User: What is the target?

Expert: It is a cyanobacterial 7,8-dihydroneopterin aldolase, an enzyme of folate biosynthesis.

User: Here are the sequences.

Target: MAETKIYLNGVRAYGYVGLLPEEQILGQWFAVDAVLTLDWSAAATSDDIADTYDYRTAIGTIHRQIQTGRYKLVERLAGAIAQELFTEPRLGHLHLKVIKQPPIPDFQGSVAVEISGDRTHFSPTPASIATPEAKPAKKKSKPSTLTAHA

Starting minibinder, 92 residues: GKLTLEKEGGKANLIIELKDKKIFEALAKVLESMTPEQLREVIKNNAAKLGYEIEEDDDEGSVKLSKYKKDDKFYLKITFKNGDSLALEYPQ

Folding the sequences together gives this model.
């Protein structure tokens, strides 16, 4: 049986995940690399989206988790992304790398965490895919001055 | 911390109001170490979080960081100027 994969390379979004006040207030760019192992071999012949995974779903999950997640640790962000991706029943294995550019004085590099596993490691539960603080509440302010809490 | 976006002429000011001196000093140190490109990203993305889009001609917009204290509060202000154009769009 052929092993088929989908590679998501450099999925970027700006987010406020982090332990430090400067991360939570200023935000930073995150990038995600993901390798999804699932069987799309039938789509190679059928040309039918139903025979593969619509990777736009994974991109949407990654974007939303980064943009609206309010986790302290990038490891927790990686876990949240993995757990939500495994709500796709056809996903057999995931390799996930989450890259952050933390606002550290005079630091121009990046920090990354990487995790790999199958469904038994990242099996979703209803509570584990919920993000009660996923959306900022203070999006709009006064006409001449826009106010939000950081 | 309280985040405010002010629009004056061709300028956008992201104002960060802080009550805690330690947090103010930490943020100031980070912002002072940033390149102009990094500062542009901070104001653009935080404006977007507040529901505004700052239109930019490539990466040529100028940015400036200001620090001040008023009424026992601490302020960090990032000023962005992109020529004569500053477009603001509200989210749908």
């Amino acid at each position: 049986m052929a092993e088929t994969k989908i590679y998501l390379n450099g999925v970027r979004a700006y987010g406020y995940v982090g332990l430090l006040p400067e991360e939570q207030i200023l935000g930073q760019w995150f990038a995600v690399d993901a390798v999804l192992t699932l069987d799309w071999s039938a789509a190679a012949t059928s040309d039918d989206i139903a025979d593969t995974y619509d990777y736009r779903t994974a991109i949407g999950t990654i974007h939303r988790q980064i943009q609206t997640g309010r986790y302290k640790l990038v490891e927790r962000l990686a876990g949240a992304i993995a757990q939500e991706l495994f709500t796709e029943p056809r996903l057999g294995h995931l390799h996930l790398k989450v890259i952050k550019q933390p606002p550290i004085p005079d630091f121009q590099g990046s920090v990354a965490v990487e995790i790999s596993g199958d469904r038994t490691h990242f099996s979703p539960t209803p509570a584990s895919i919920a993000t009660p603080e996923a959306k900022p509440a203070k999006k709009k302010s006064k006409p001449s001055t826009l106010t939000a809490h950081a | 911390g309280k985040l405010t976006l002010e629009k004056e002429g061709g300028k956008a000011n992201l104002i960060i109001e802080l009550k805690d001196k330690k947090i103010f000093e930490a943020l100031a140190k980070v912002l002072e170490s940033m390149t102009p490109e990094q500062l542009r990203e901070v104001i653009k993305n935080n404006a977007a979080k507040l529901g505004y889009e700052i239109e930019e001609d490539d990466d040529e917009g100028s940015v400036k960081l200001s620090k001040y204290k008023k009424d026992d509060k601490f302020y960090l202000k990032i000023t962005f100027k992109n020529g004569d154009s500053l477009a603001l769009e509200y989210p749908q």

Where is the site?

Expert: It includes the target's helical Pro21, Glu22, Ile25 and Leu26, strand residues Tyr14 and Trp29, and loop residues Tyr16, Arg70, Pro103, Pro105, Asp106 and Gln108. The binder faces it mainly with helices 1 and 2. All structures and outcomes here are model predictions, untested by experiment.

User: Each variant is built on the incumbent, the best design so far, and compared with it. What does N46Q+Y90F do?

Expert: It is predicted to be deleterious. In binder helix 2, Asn46 hydrogen-bonds to the target's Tyr16 and Leu26 backbone, and also rests against Tyr16. Glutamine keeps the bonds but loses that packing as the binder moves, so it may be too long. Binder loop position 90 has no stable contact either way.

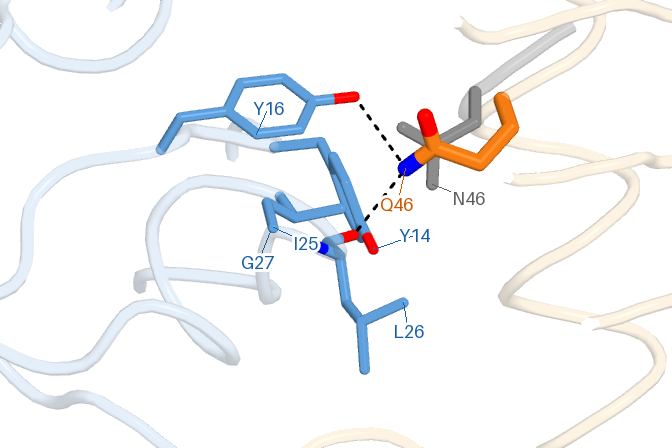
N46Q near target Tyr14, Tyr16 and Leu26, with the old side chain gray, the new one orange and the target's residues blue. In every panel, a dashed line is a polar contact in that particular model; only those that persist from model to model count as bonds in the text.

User: And Q38Y+Y90F?

Expert: The pair is predicted to be strongly deleterious. In helix 2, Gln38's hydrogen bond to target Gln108 gives way to a tyrosine lying against target Pro103. The binder resettles, gaining contacts through its Met34 and Val42, while helix 1 loses some with the target's prolines. The ring may crowd that region, though Y90F is a confounder.

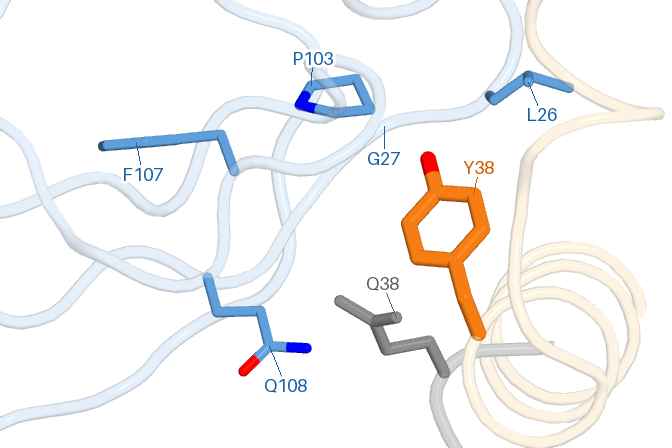
Q38Y near target Pro103, Phe107 and Gln108.

User: What about V30N+P91Y?

Expert: This is predicted to be strongly deleterious, leaving no reliable binding arrangement. Val30 in binder helix 1 meets target Glu22, Pro103 and Pro105, a largely nonpolar setting that may not satisfy an amide. Binder loop residue Pro91 only grazes target Lys139, but its replacement could also matter.

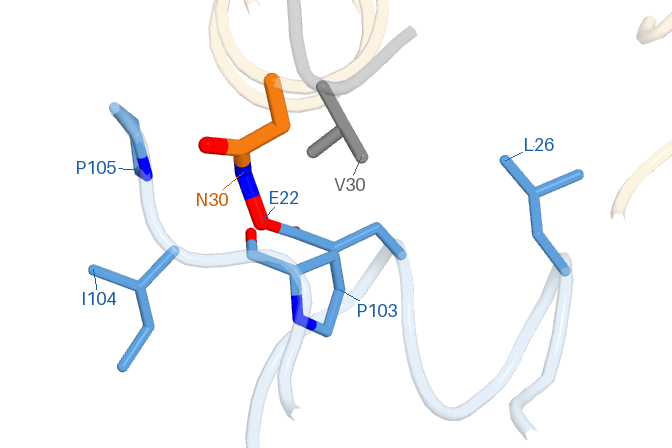
V30N near target Glu22, Pro103 and Pro105.

User: How does K49L+Y90F fare?

Expert: A strongly deleterious effect is predicted. Lys49 in helix 2 lies against target Tyr16, near the like-charged Arg70. Leucine removes that potential repulsion but leaves Tyr16 for Lys135 in the target's tail, where the binder's Phe90 also meets Leu146. Keeping the Tyr16 contact may matter more than relieving the charge.

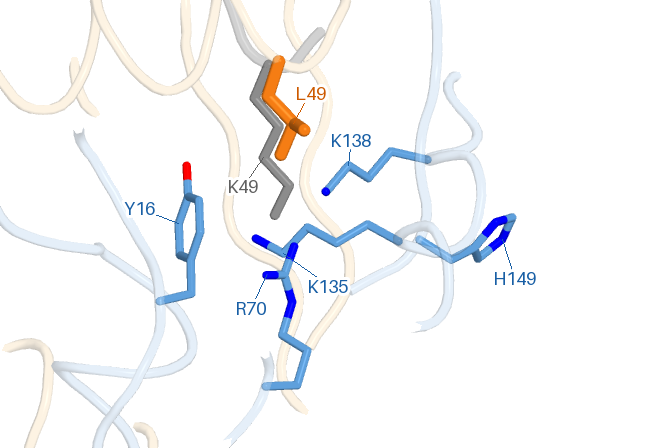
K49L with target Tyr16, Arg70 and Lys135.

User: What happens with L27V+K49R?

Expert: The variant is predicted to be beneficial and becomes the incumbent. In helix 1, Leu27 contacts target Pro21, Glu22, Ile25 and Leu26; valine keeps only Glu22 and Leu26, while the binder's Val30 now reaches Leu26 too. Arg49 stays against target Tyr16, still near Arg70. A smaller residue may seat the helix better, or arginine's flat end may suit the ring; neither is isolated.

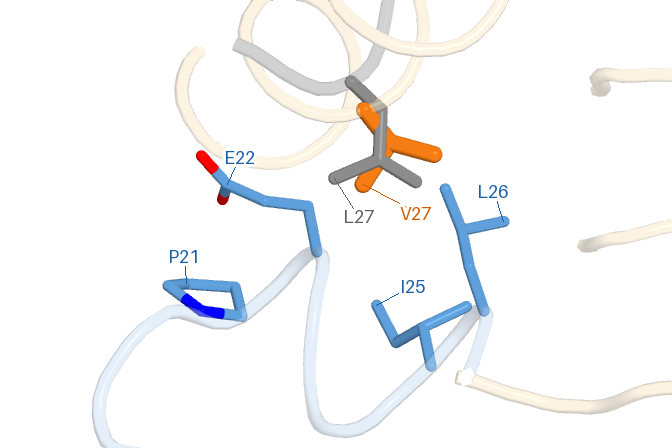
L27V near target Pro21, Glu22, Ile25 and Leu26.

User: And I23L+L31F?

Expert: These are predicted to be strongly deleterious. In helix 1, position 23 trades target Pro21 for Glu22, while Phe31 keeps leucine's contact with target Leu26. The binder's Lys29, Asn45 and Asn46 lose their links to target Pro105, Trp29 and the Leu26 backbone, respectively. Altered branching or extra bulk may disturb both helices.

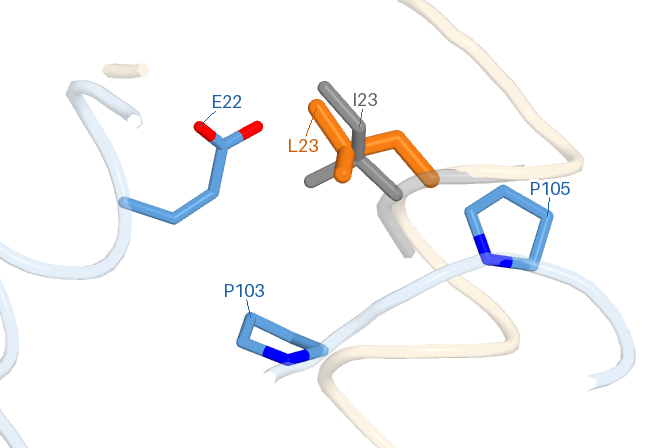
I23L near target Glu22, Pro103 and Pro105, with the old binder overlaid on the new pose.

User: What does G1A+V30A do?

Expert: It is predicted to be beneficial, and both mutations are carried forward. The binder's N-terminal glycine has no lasting contact, whereas alanine meets target Ile25. Shrinking Val30 gives up target Leu26, Pro103 and Pro105, keeping Glu22, and the binder repositions. Alanine favors helices and may allow an easier fit, though the credit could belong to either mutation.

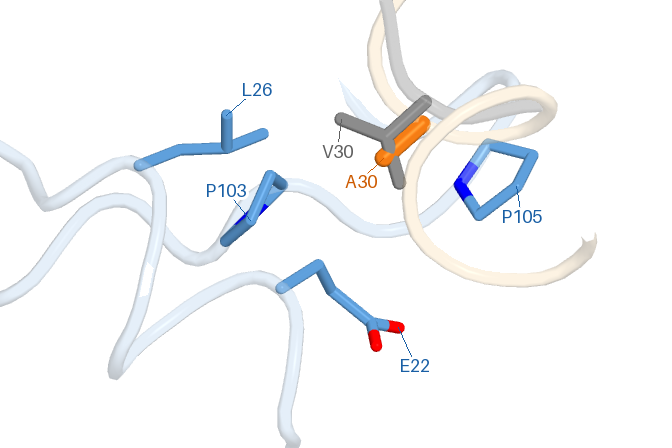
V30A near target Glu22, Leu26, Pro103 and Pro105.

User: How about G9D+Q92N?

Expert: That is predicted to be neutral, so the incumbent stays. The binder moves, but neither loop position engages the target steadily before or after, which probably explains the indifference.

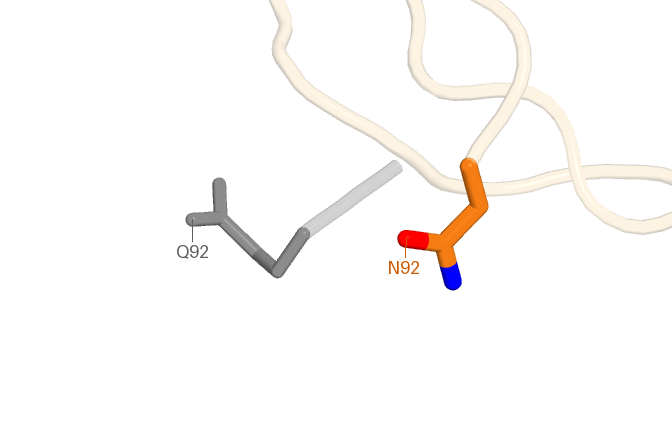
Q92N, with the old binder overlaid on the new pose and no target residue close enough to show.

User: And I23L+L31K?

Expert: The prediction is strongly deleterious, with no dependable placement of the binder. Its Ile23 and Leu31 normally cover target Pro21 and Leu26, and burying a charge against leucine would be costly. However, I23L is shared with the phenylalanine variant and could account for both results.

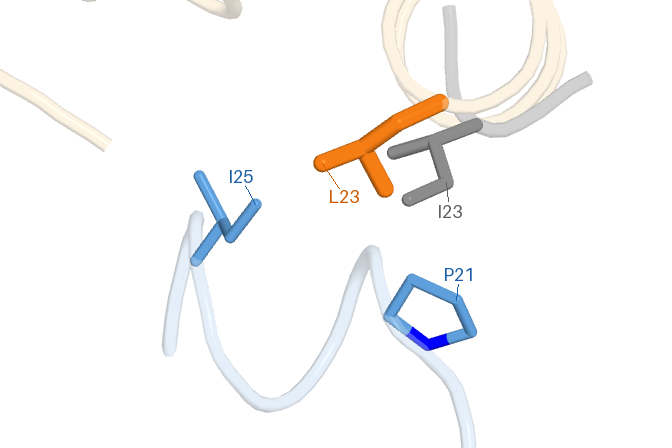
I23L near target Pro21 and Ile25.

User: What comes of L3M+A30G?

Expert: The combination is predicted to be neutral and is not kept. In binder strand 1, methionine firms up leucine's glancing contact with target Ile25, while Gly30 only skims target Glu22 and Pro103. As the binder adjusts, its Ala26 and Met34 gain contacts and its Ile23 and Val27 lose some. These changes may cancel.

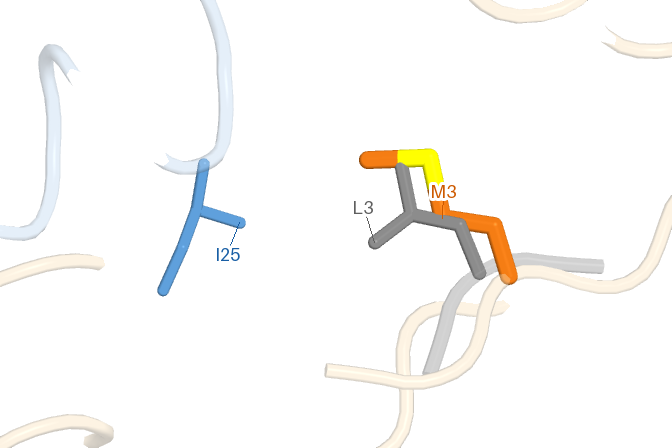
L3M beside target Ile25.

User: What about A1I+K29W?

Expert: It is predicted to be deleterious. The binder's N-terminal residue still meets target Ile25, and its position 29, in helix 1, still meets target Pro105. The binder shifts and its Ile16 also engages Ile25. These contacts do not explain the decline.

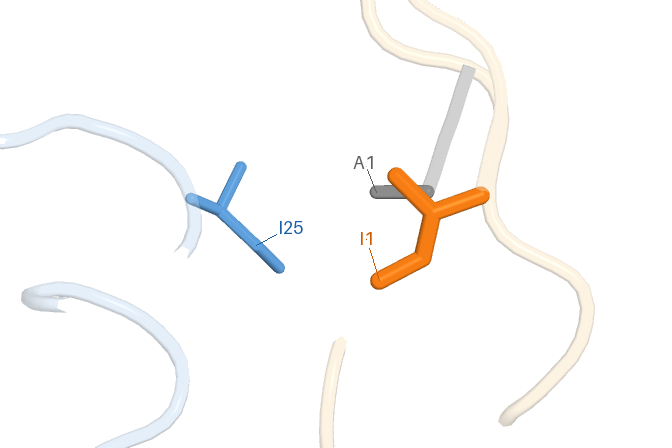
A1I beside target Ile25.

User: And K29W+N45V?

Expert: A deleterious effect is predicted. The binder's new tryptophan again retains target Pro105. In helix 2, Asn45 lies against target Tyr14 and Trp29, but valine reaches only Tyr14, and binder Asn46 loses its packing with target Tyr16. A looser fit on these rings may contribute, as may K29W.

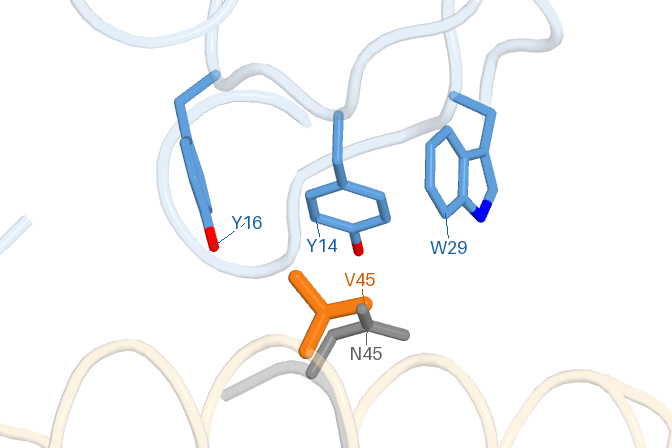
N45V near target Tyr14, Tyr16 and Trp29, with the old binder overlaid on the new pose.

User: How does M34V+V42W turn out?

Expert: It is predicted to be strongly deleterious, and the complex becomes uncertain. Binder loop residue Met34 brushes target Leu26 and Pro103, while Val42 in helix 2 brushes target Tyr14 and Leu26. Light contact need not mean spare room: tryptophan may not fit, or losing methionine may unsettle the loop.

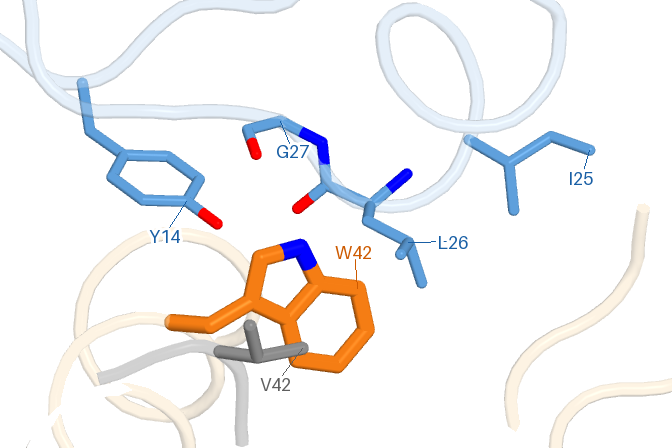
V42W near target Tyr14, Ile25 and Leu26, with the variant overlaid on the earlier pose.

User: What does Q38E+N46I do?

Expert: This pair is predicted to be strongly deleterious, with no trustworthy docking. Binder Gln38 now only grazes target Gln108, whereas Asn46 still hydrogen-bonds to target Tyr16 and the Leu26 backbone. Isoleucine's side chain cannot make those bonds, a plausible cause, although the added charge may contribute.

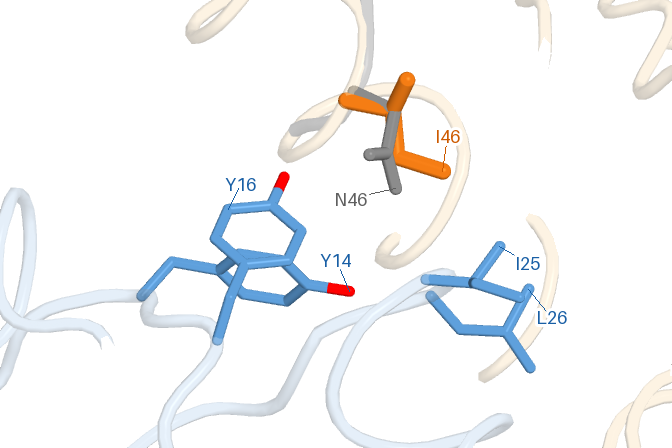
N46I near target Tyr14, Tyr16 and Leu26, with the variant overlaid on the earlier pose.

User: And A26G+E41K?

Expert: They are predicted to be deleterious. Position 26 in binder helix 1 just skims target Glu22 either way. In helix 2, Glu41 hydrogen-bonds to target Trp29; lysine cannot accept that bond and ends up near the positive target Arg12 as the binder moves. The charge reversal probably hurts, and glycine may weaken the helix.

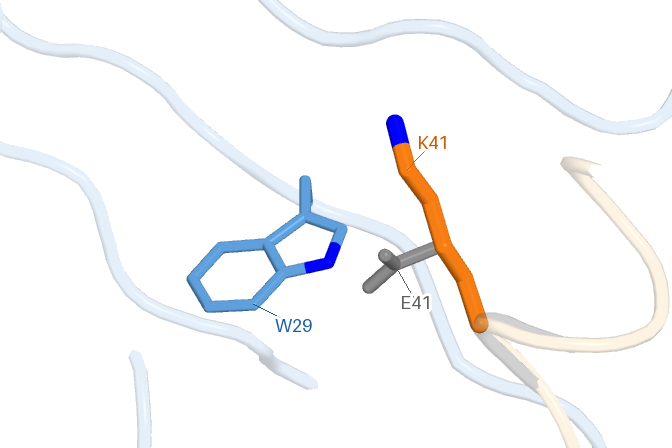
E41K beside target Trp29, with the old binder overlaid on the new pose.

User: How about I16Q+N45L?

Expert: The variant is predicted to be strongly deleterious. In binder strand 2, glutamine loses Ile16's light contact with target Ile25 and Leu26. Leu45 keeps target Tyr14 and Trp29, but the binder shifts: despite gains by its Val27 and Val42, its Ala1 leaves target Ile25 and Asn46 stops resting against target Tyr16. Either substitution could drive that rearrangement.

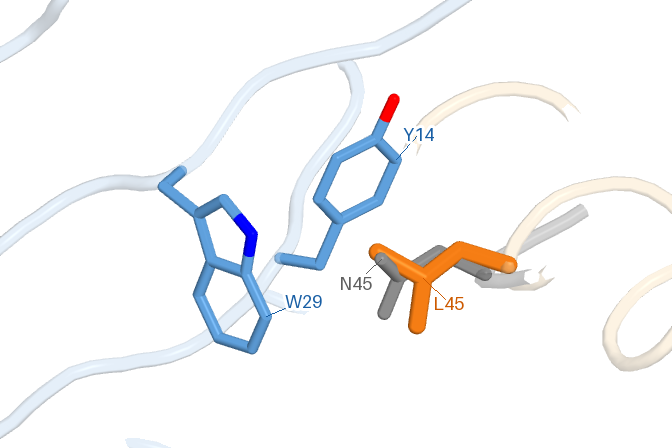
N45L beside target Tyr14 and Trp29.

User: What happens with L3I+E41V?

Expert: It is predicted to be deleterious. Binder position 3 still only grazes target Ile25. Val41 replaces the hydrogen bond to target Trp29 with nonpolar contact against Trp29 and Tyr14, and in the altered pose binder Arg49 loses a hydrogen bond to target Tyr16. As with lysine, the result suggests position 41 needs an acceptor.

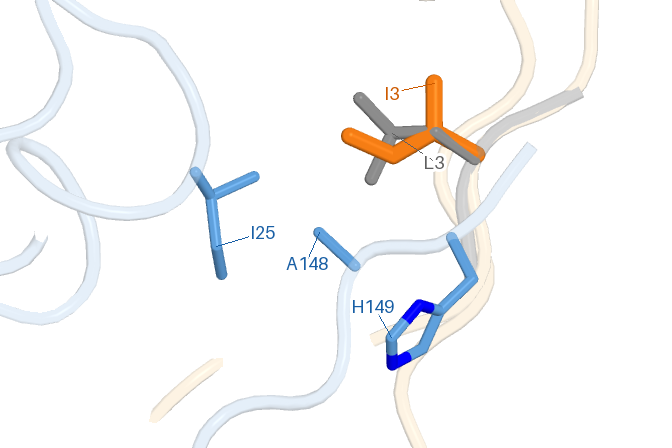
L3I with target Ile25, Ala148 and His149, and the old binder overlaid on the new pose.

User: And I16L+Q38D?

Expert: The effect is predicted to be deleterious. Binder Leu16 meets target Ile25 more fully but no longer brushes Leu26, the shorter Asp38 loses glutamine's faint contact with target Gln108, and the binder moves. Such small contact changes offer no clear explanation.

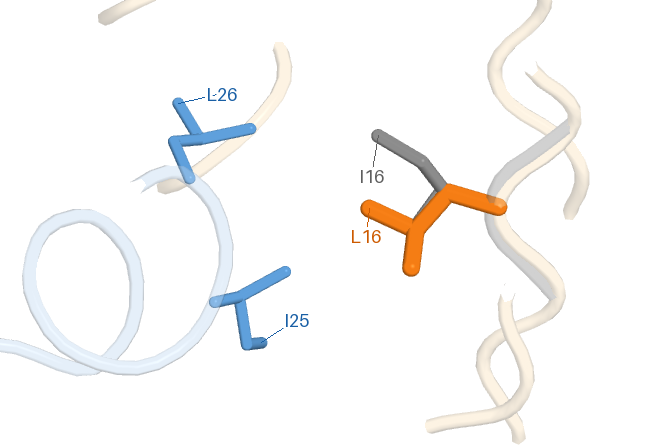
I16L near target Ile25 and Leu26.

User: Which design is best overall?

Expert: The incumbent carrying G1A+L27V+V30A+K49R is predicted to be far better than the start, with a confidently modelled interface.

Its sequence: AKLTLEKEGGKANLIIELKDKKIFEAVAKALESMTPEQLREVIKNNAARLGYEIEEDDDEGSVKLSKYKKDDKFYLKITFKNGDSLALEYPQ

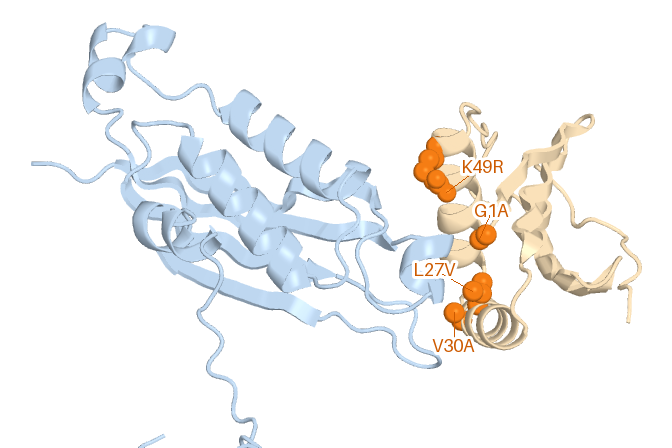
The final complex, with the target pale blue, the binder pale orange and side chains that differ from the start as orange spheres.

User: What does this target want from a binder?

Expert: The predictions favor compact nonpolar residues against the target's Pro21, Glu22, Ile25 and Leu26, supplied by binder Ala1, Ile23, Val27, Ala30 and Leu31. Binder Lys29 and Ser33 rest against target Pro105.

At the target's aromatic rings, they favor polar side chains from helix 2. Glu41 accepts a hydrogen bond from target Trp29, Asn45 lies against target Tyr14 and Trp29, and Asn46 bonds to target Tyr16 and the Leu26 backbone. Arg49 both rests against and bonds to Tyr16, despite the target's nearby Arg70.

They disfavor large aromatics at binder positions 29, 31, 38 and 42, asparagine at 30, leucine at 23, lysine at 31 or 41, and aliphatic replacements at 41, 45, 46 and 49. Variants replacing binder Ile16 or Gln38 also fare worse. Because every mutation comes paired with another, these preferences for individual positions remain inferences.